# Mutating a minibinder against an HNH nuclease domain-containing protein

The target is an HNH nuclease domain-containing protein from Tremellales.

Target sequence: MSPSPKTTDEIASHLFARSPPPLEPGTRVYAPELTKPIAGLKEHMYVIAALHLANDDIHHCHLIAQDNEGDTTANLLHATLHRREGDYWNSKYWWSNVRSHPLIPSTSDAKSFVDSCETVKKNREDDTKMRERQWDELKKIVEWTRSNYKS

Starting binder sequence: SMSDPELRAEIAETKRQVRGLFDQDMVAQFRYGANEGRDDEAVAADAALRDVLHAQILELYDYKQSLEAQL

Backbone model:
Amino acid sequence: MSPSPKTTDEIASHLFARSPPPLEPGTRVYAPELTKPIAGLKEHMYVIAALHLANDDIHHCHLIAQDNEGDTTANLLHATLHRREGDYWNSKYWWSNVRSHPLIPSTSDAKSFVDSCETVKKNREDDTKMRERQWDELKKIVEWTRSNYKS
Amino acid sequence: SMSDPELRAEIAETKRQVRGLFDQDMVAQFRYGANEGRDDEAVAADAALRDVLHAQILELYDYKQSLEAQL
């Protein structure tokens, strides 16, 4: 194994090196040893929240989004984390609170994806393409927040 | 009329109430899933509870927005 990642770039590279994760990762954090390093990064809290989300750490992403309710990026993170935990009503509630954001083509498209995730799960369908879309989305959230928020 | 500190305190309290309702909704959602296909009465009860919780969340969110508009 490589040395433990410490910088934002090293952590992001480590997290995104894996294959696209499940739509619903459950309660398991992907790399629990990275929880403290991510929390300790000298980055804006939304970059930190996005990295927690990419690490399947719903809880730590939620704490940041919760504390910043009303901000459009915080609401986007909030909506995304609830989709990933399988709380589809809650996800769409938070998407309704994101009127416009550069990370999404529209609120309607974001909510449609939530509905698709719910349908695929209920019907036990092949979700390969949706996992790929989700992973691209999470990569873009990390990249966009790093570019738009300085700590 | 409320002062800015009073508005901020009321907003914070409203946020706490919404989080508590979401916590209850999460428990109801889990219980619904565990009983689906096994206990129709329990499933119906949790679906009804979720409808009530969702209506309460939307009402409190609208209230919170009205307070935020006053800051």
């Amino acid at each position: 194994m490589s040395p433990s990642p410490k910088t934002t770039d090293e952590i992001a590279s480590h997290l995104f090196a894996r294959s696209p994760p499940p739509l619903e990762p459950g309660t398991r954090v992907y790399a629990p040893e990275l929880t403290k390093p991510i929390a300790g990064l000298k980055e804006h809290m939304y970059v930190i929240a996005a990295l927690h989300l990419a690490n399947d750490d719903i809880h730590h992403c939620h704490l940041i989004a919760q504390d910043n309710e009303g901000d459009t990026t915080a609401n986007l993170l909030h909506a995304t984390l609830h989709r990933r935990e399988g709380d589809y009503w809650n996800s769409k509630y938070w998407w309704s609170n994101v009127r416009s954001h550069p990370l999404i083509p529209s609120t309607s498209d974001a909510k449609s994806f939530v509905d698709s995730c719910e349908t695929v799960k209920k019907n036990r369908e092949d979700d390969t393409k949706m996992r790929e879309r989700q992973w691209d989305e999470l990569k873009k959230i990390v990249e966009w927040t790093r570019s738009n928020y300085k700590s | 009329s409320m002062s800015d500190p009073e508005l901020r305190a009321e907003i914070a309290e409203t946020k706490r109430q919404v989080r508590g309702l979401f916590d209850q909704d999460m428990v109801a959602q889990f219980r619904y899933g565990a009983n689906e296909g096994r206990d129709d009465e329990a499933v119906a009860a949790d679906a009804a509870l979720r409808d009530v919780l969702h209506a309460q969340i939307l009402e409190l969110y609208d209230y919170k927005q009205s307070l935020e508009a006053q800051l």

Every structure and binding outcome described here is predicted by computation, and none has been measured.

## Round 1: D25E/Q29V

The double mutation D25E/Q29V, in the binder's first helix, gives a large predicted loss. In the starting design, Q29 hydrogen-bonds to the backbone of target G86, while D25 lies near the similarly charged target D87. The variant has no reliable binding pose, so any explanation is an inference. Valine cannot make the side-chain hydrogen bond, and glutamate keeps the negative charge on a longer arm; either could be responsible. The starting sequence remains the working design.

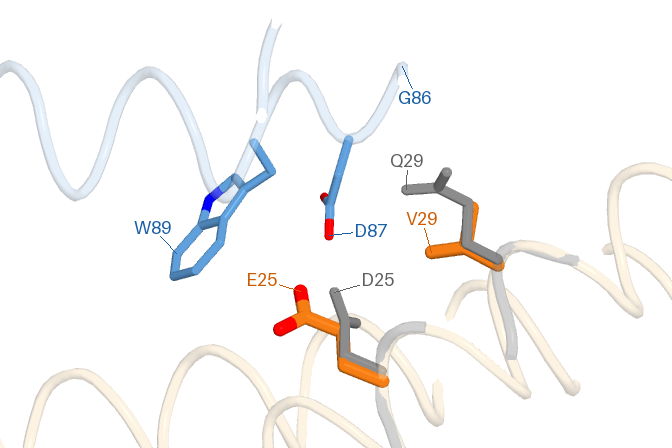
D25E/Q29V laid onto the earlier pose near target G86, D87 and W89, with old side chains in gray, new ones in orange and target residues in blue. The close-ups each come from a single predicted structure, whose polar contacts are dashed; the description keeps to bonds found in a majority of the models.

## Round 2: R19N/F22S

With R19N/F22S, also in the first helix, the design is expected to be a weaker binder. Binder R19 originally rests against target Q66, and F22 sits among target W89, N90 and Y93. Both replacements are shorter and polar, and the variant cannot be placed on the target with confidence. Removing a phenyl ring from an aromatic patch is a plausible cost, but its effect cannot be separated from that of losing the arginine.

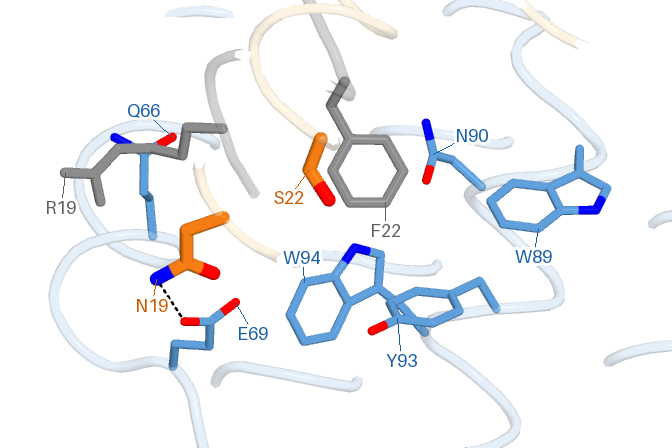
R19N/F22S, shown with target Q66, E69, W89, N90, Y93 and W94.

## Round 3: L58D

L58D, in the second helix, brings a large predicted loss. The leucine lies against the rings of target W89 and Y93, and with aspartate no dependable pose emerges. A carboxylate is costly to remove from water and offers little nonpolar surface, which probably makes it a poor partner for these rings.

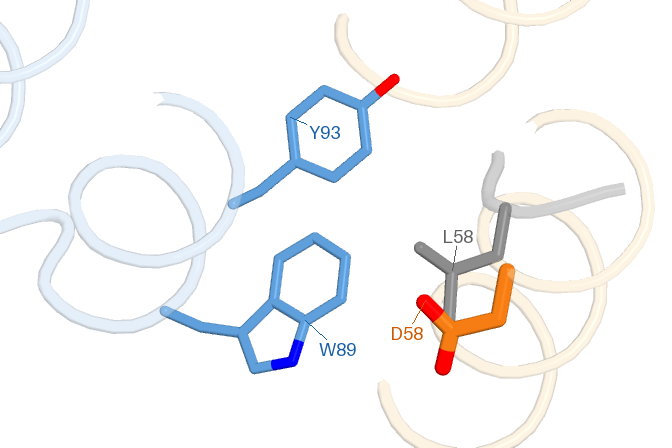
L58D beside target W89 and Y93.

## Round 4: L58F

Placing phenylalanine at the same position, L58F, also produces a large predicted loss. Leucine's contacts with target W89 and Y93 again give way to an uncertain pose. Hydrophobicity alone therefore seems insufficient. Together, the two substitutions suggest that the site needs a nonpolar side chain of a particular size and shape, so the working design keeps L58.

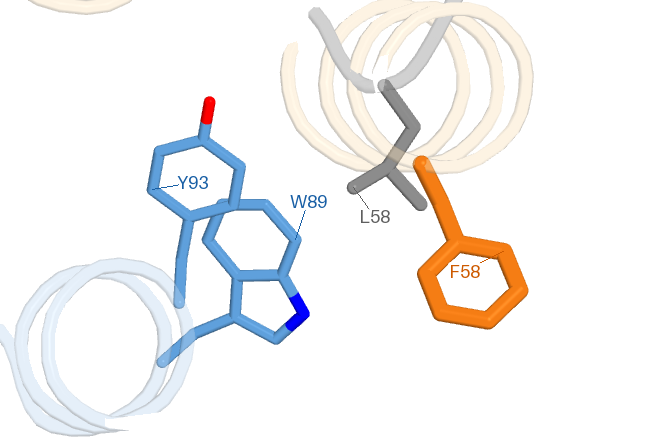
L58F beside target W89 and Y93.

## Round 5: Y61T

Y61T, in the second helix, yields a large predicted gain. The tyrosine lies against target Y93 and N97 and hydrogen-bonds to N97. Threonine gives up the N97 interactions, stays in contact with Y93 and forms a hydrogen bond to it.

A compact side chain bearing both a hydroxyl and a methyl group may suit Y93 better, or may let the helix settle more comfortably against the target. A bigger residue that reaches more neighbours is not necessarily the better fit. Y61T enters the working design.

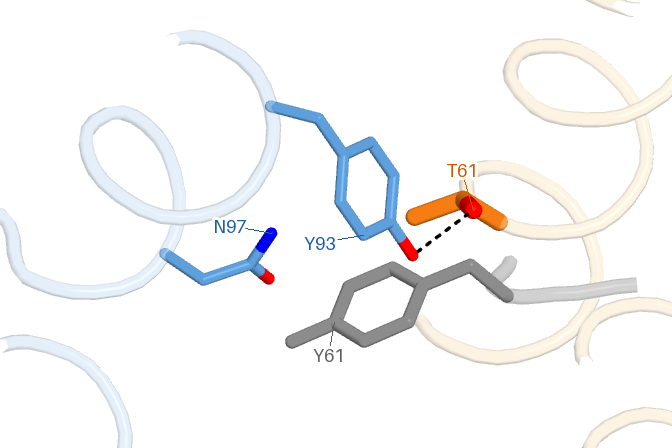
Y61T with target Y93 and N97.

## Round 6: Q29F/F30H

Adding Q29F/F30H to the first helix is expected to make a stronger binder. In the working design, Q29 hydrogen-bonds to the backbone of target G86 and touches D87. Phenylalanine loses that bond but spreads across target E85, G86 and D87. Binder F30 has no lasting contact, and its replacement H30 only grazes E85. Elsewhere, binder M26 comes into contact with target H62.

Glycine leaves the backbone exposed, so the target loop at G86 may offer a good surface for a flat ring. The contacts point toward F29, although neither mutation is tested alone. Both are carried forward.

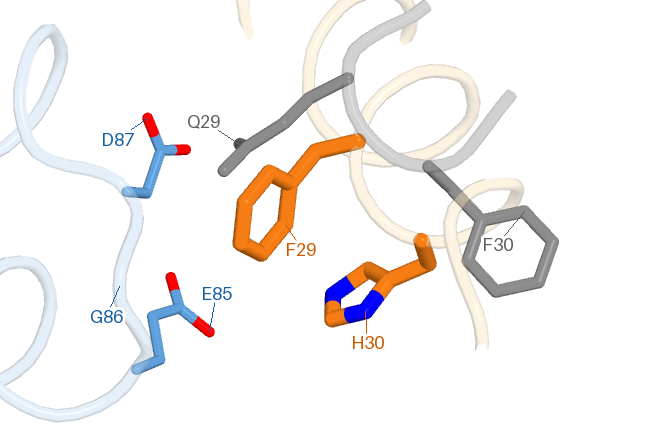
Q29F/F30H with target E85, G86 and D87.

## Round 7: R50N

A large predicted loss follows from R50N in the second helix. The arginine forms a salt bridge with target D87, whereas asparagine makes no persistent contact, and the binder adopts a different pose. Asparagine has neither the charge nor the reach of arginine. Since this is a single mutation, it suggests that a long, positive side chain here helps orient the binder. R50 stays.

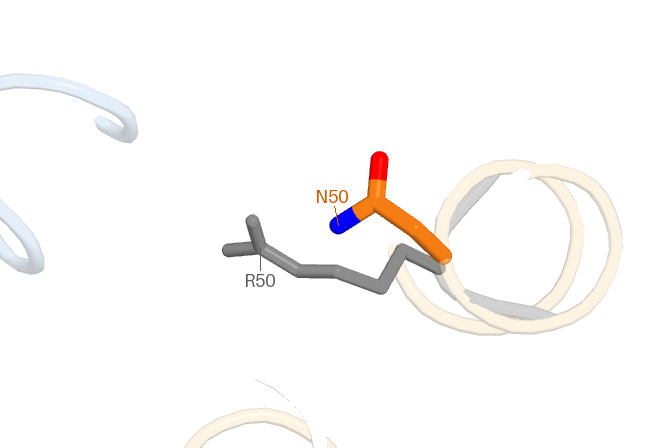
R50N with the old binder laid onto the new pose, where no target residue is near enough to be drawn.

## Round 8: H54I

H54I, in the second helix, leaves predicted binding essentially unchanged. Histidine and isoleucine both lie against target W89, so this contact does not appear to require a ring. The variant also loses the contact between binder M26 and target H62, along with a salt bridge that binder R19 makes to target E69 in the working design. The contacts do not explain why these losses cost so little. The working design retains H54.

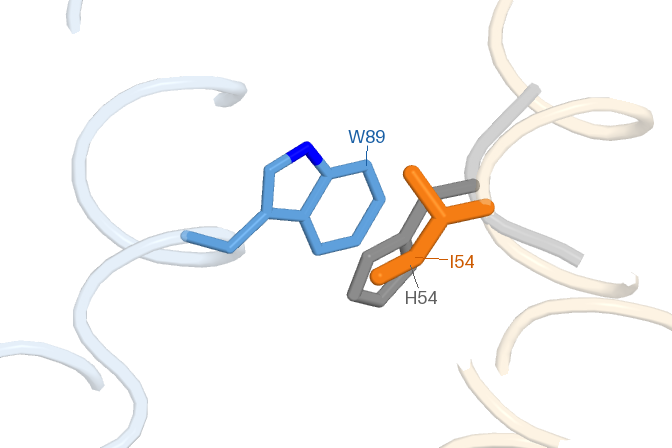
H54I next to target W89.

## Round 9: G33K

G33K, in the first helix, produces a predicted gain. Glycine has no stable contact with the target, but lysine reaches E24 in a target loop and forms a salt bridge. It also approaches the positively charged target K121, and binder M26 loses its contact with target H62.

The new attraction apparently outweighs these drawbacks. Lysine also favors a helical backbone more than glycine does, which could contribute. G33K joins Y61T and Q29F/F30H in the working design.

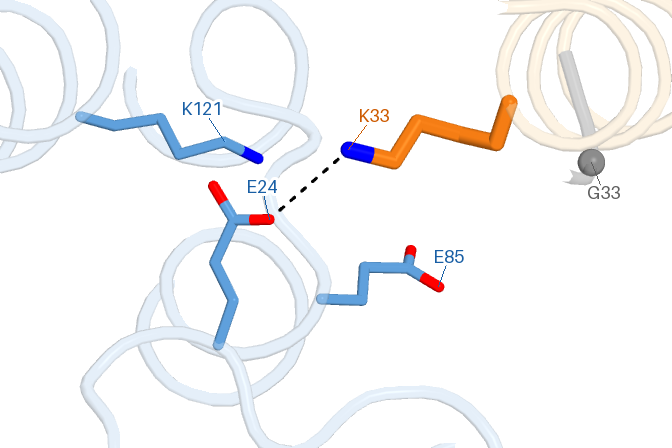
G33K with target E24, E85 and K121.

## Round 10: R19Y/H54Y

The R19Y/H54Y variant, with a new tyrosine in each helix, is expected to be a weaker binder. Binder R19 touches target Q66 and forms a salt bridge with E69. Y19 touches both and hydrogen-bonds to E69, but cannot pair with its charge. Y54 rests on target W89 as histidine does, while binder F22 loses its own contact with W89. The missing salt bridge, crowding around the tryptophan, or both could account for the result, and the pair is not kept.

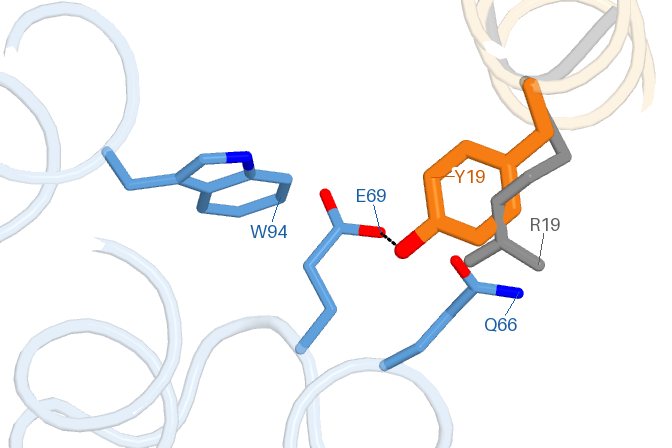
R19Y with target Q66, E69 and W94.

## Round 11: R19Y/H54V

R19Y/H54V leads to a large predicted loss. Y19 again replaces the salt bridge to target E69 with a hydrogen bond and close contact, and this time it does not touch Q66. V54 still meets target W89, but binder F22 loses contact with target N90, and binder I57 with target Y93.

This variant differs from the previous one only at position 54, so valine is less favorable than tyrosine when Y19 is present. Its small size or modest helix preference may unsettle the surrounding packing. The working design is unchanged.

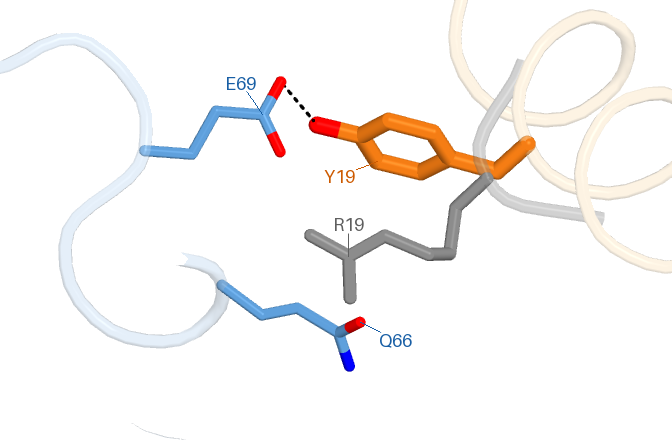
R19Y with target Q66 and E69.

## Round 12: V18L/R50K

V18L/R50K, which alters both helices, makes no appreciable difference to predicted binding. Binder V18 only brushes target Y93, and L18 has no regular partner. K50 makes glancing contact with target D87 in place of arginine's salt bridge. Meanwhile, binder D25 gains a hydrogen bond to target N90, and binder F22 parts from target W89.

The contrast with R50N suggests that keeping a positive charge near D87 may matter more than the exact salt bridge, though the new hydrogen bond could also compensate. Neither mutation is adopted.

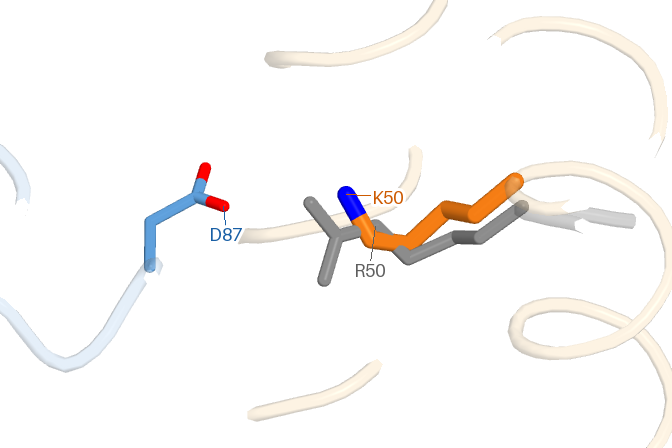
R50K near target D87.

## Round 13: F29D

F29D, in the first helix, results in a predicted loss. The ring that covers target E85, G86 and D87 is replaced by a negative charge close to D87. Binder K33 also shifts, leaving target E24 and K121 and hydrogen-bonding to the backbone of G86. Lost packing, repulsion from this acidic stretch and the broken salt bridge to E24 may all contribute. F29 is retained.

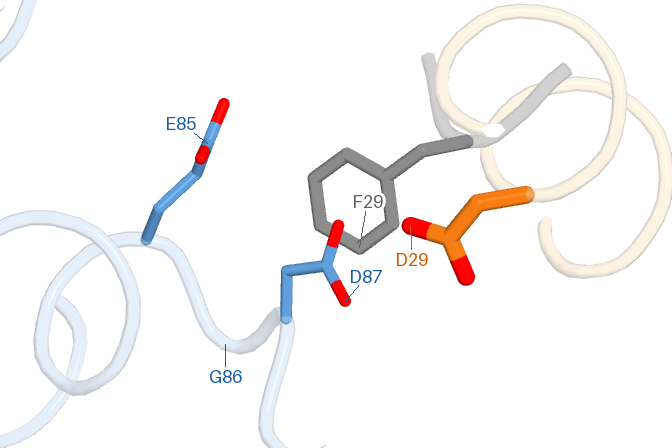
F29D with target E85, G86 and D87.

## Round 14: F29T/R50I

With F29T/R50I, the design is expected to be a much weaker binder. From their separate helices, F29 and R50 converge on the target segment from E85 to D87, one by packing and the other by charge pairing. Neither T29 nor I50 holds a contact with the target. The salt bridge from binder K33 to target E24 also disappears, as does the contact between binder L58 and target Y93.

Releasing this segment seems to loosen other parts of the interface. The result agrees with R50N, but the share of each mutation is unknown, and both are set aside.

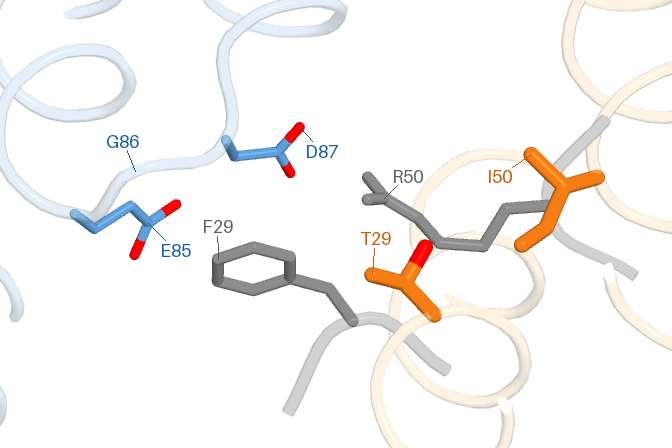
F29T/R50I with target E85, G86 and D87.

## Round 15: F22P

F22P, within the first helix, causes a large predicted loss. In the working design, the phenylalanine nestles among target W89, N90, Y93 and W94, and proline keeps none of these contacts. Binder R19 also loses target Q66 and E69, and binder L58 loses target Y93. A new hydrogen bond from binder D25 to target N90 and a contact from binder M26 to target H62 do not make up the difference.

Proline lacks the backbone NH needed for a helical hydrogen bond, so it may distort the helix as well as remove the ring. F22 stays.

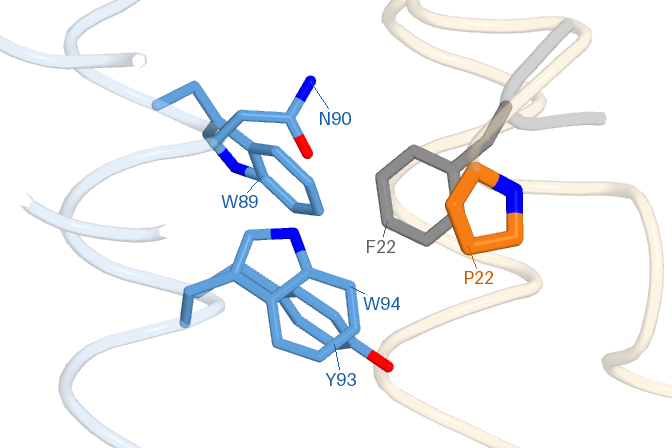
F22P with target W89, N90, Y93 and W94.

## Round 16: K15M/H54I

The outcome of K15M/H54I is a predicted loss. Binder K15, in the first helix, makes only marginal contact with target E69, and methionine has no consistent contact. I54 lies against target W89, as H54 does.

Because H54I alone is neutral in round 8, suspicion falls on K15M, perhaps through removal of a positive charge near E69. That earlier comparison lacks G33K, however, so the attribution is tentative. The pair is not carried forward.

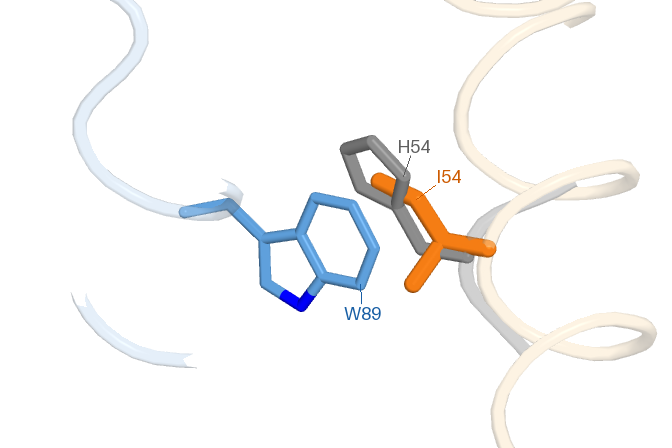
H54I alongside target W89.

## Round 17: H30R/Q65L

Predicted binding stays about level with H30R/Q65L. Binder H30, in the first helix, lightly touches target E85, and Q65, in the second, just reaches target N97. Neither replacement maintains a contact. Both positions appear peripheral, and an arginine placed near an acidic patch does not automatically form a salt bridge. The working design stays as it is.

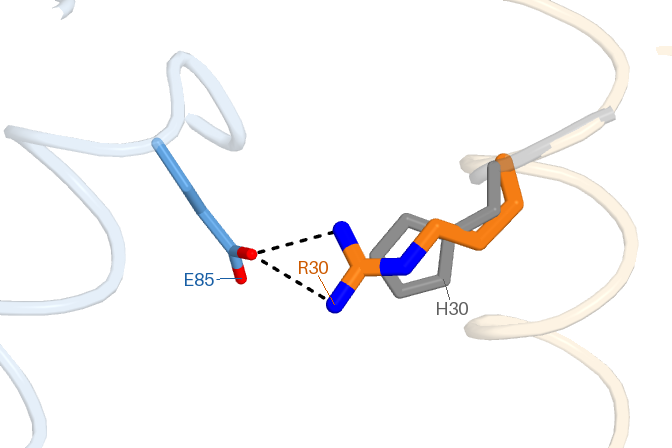
H30R near target E85.

## The design with Q29F/F30H/G33K/Y61T

The best design of the series carries Q29F/F30H/G33K/Y61T and is expected to be a much stronger binder than the starting sequence. Its interface is modelled with confidence.

Final binder sequence: SMSDPELRAEIAETKRQVRGLFDQDMVAFHRYKANEGRDDEAVAADAALRDVLHAQILELTDYKQSLEAQL

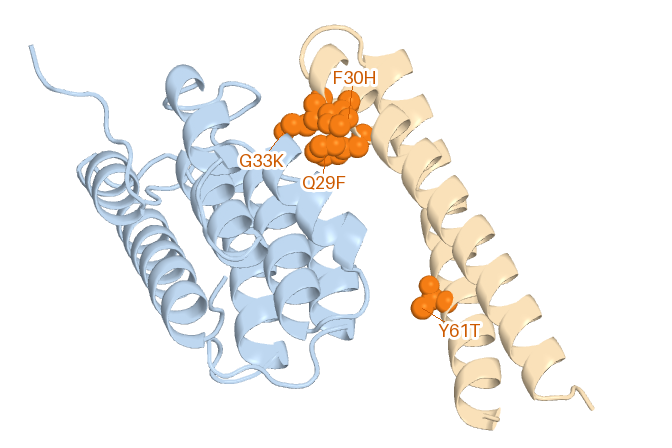
The whole final complex, with the target in pale blue, the binder in pale orange and the side chains of Q29F/F30H/G33K/Y61T as orange spheres.

## What this target wants from a binder

The predictions favor closely fitted packing on the target's helical surface around W89 and Y93. The binder supplies an aromatic ring at F22, aliphatic side chains at I57 and L58, and a small hydrogen-bonding residue at T61. Binder position 54 also meets W89, and histidine and isoleucine serve about equally when exchanged alone.

Around this core, the predictions favor positive side chains facing the target's acidic loop residues: binder R50 with target D87, binder K33 with target E24 and, less directly tested, binder R19 with target E69. A broad nonpolar ring at binder position 29 appears to suit the target segment from E85 to D87, while binder positions 30 and 65 seem to matter little.

The predictions disfavor aspartate at binder position 29, either aspartate or phenylalanine at 58, a bulky tyrosine at 61, proline in place of the ring at 22, and loss of the positive charge at 50.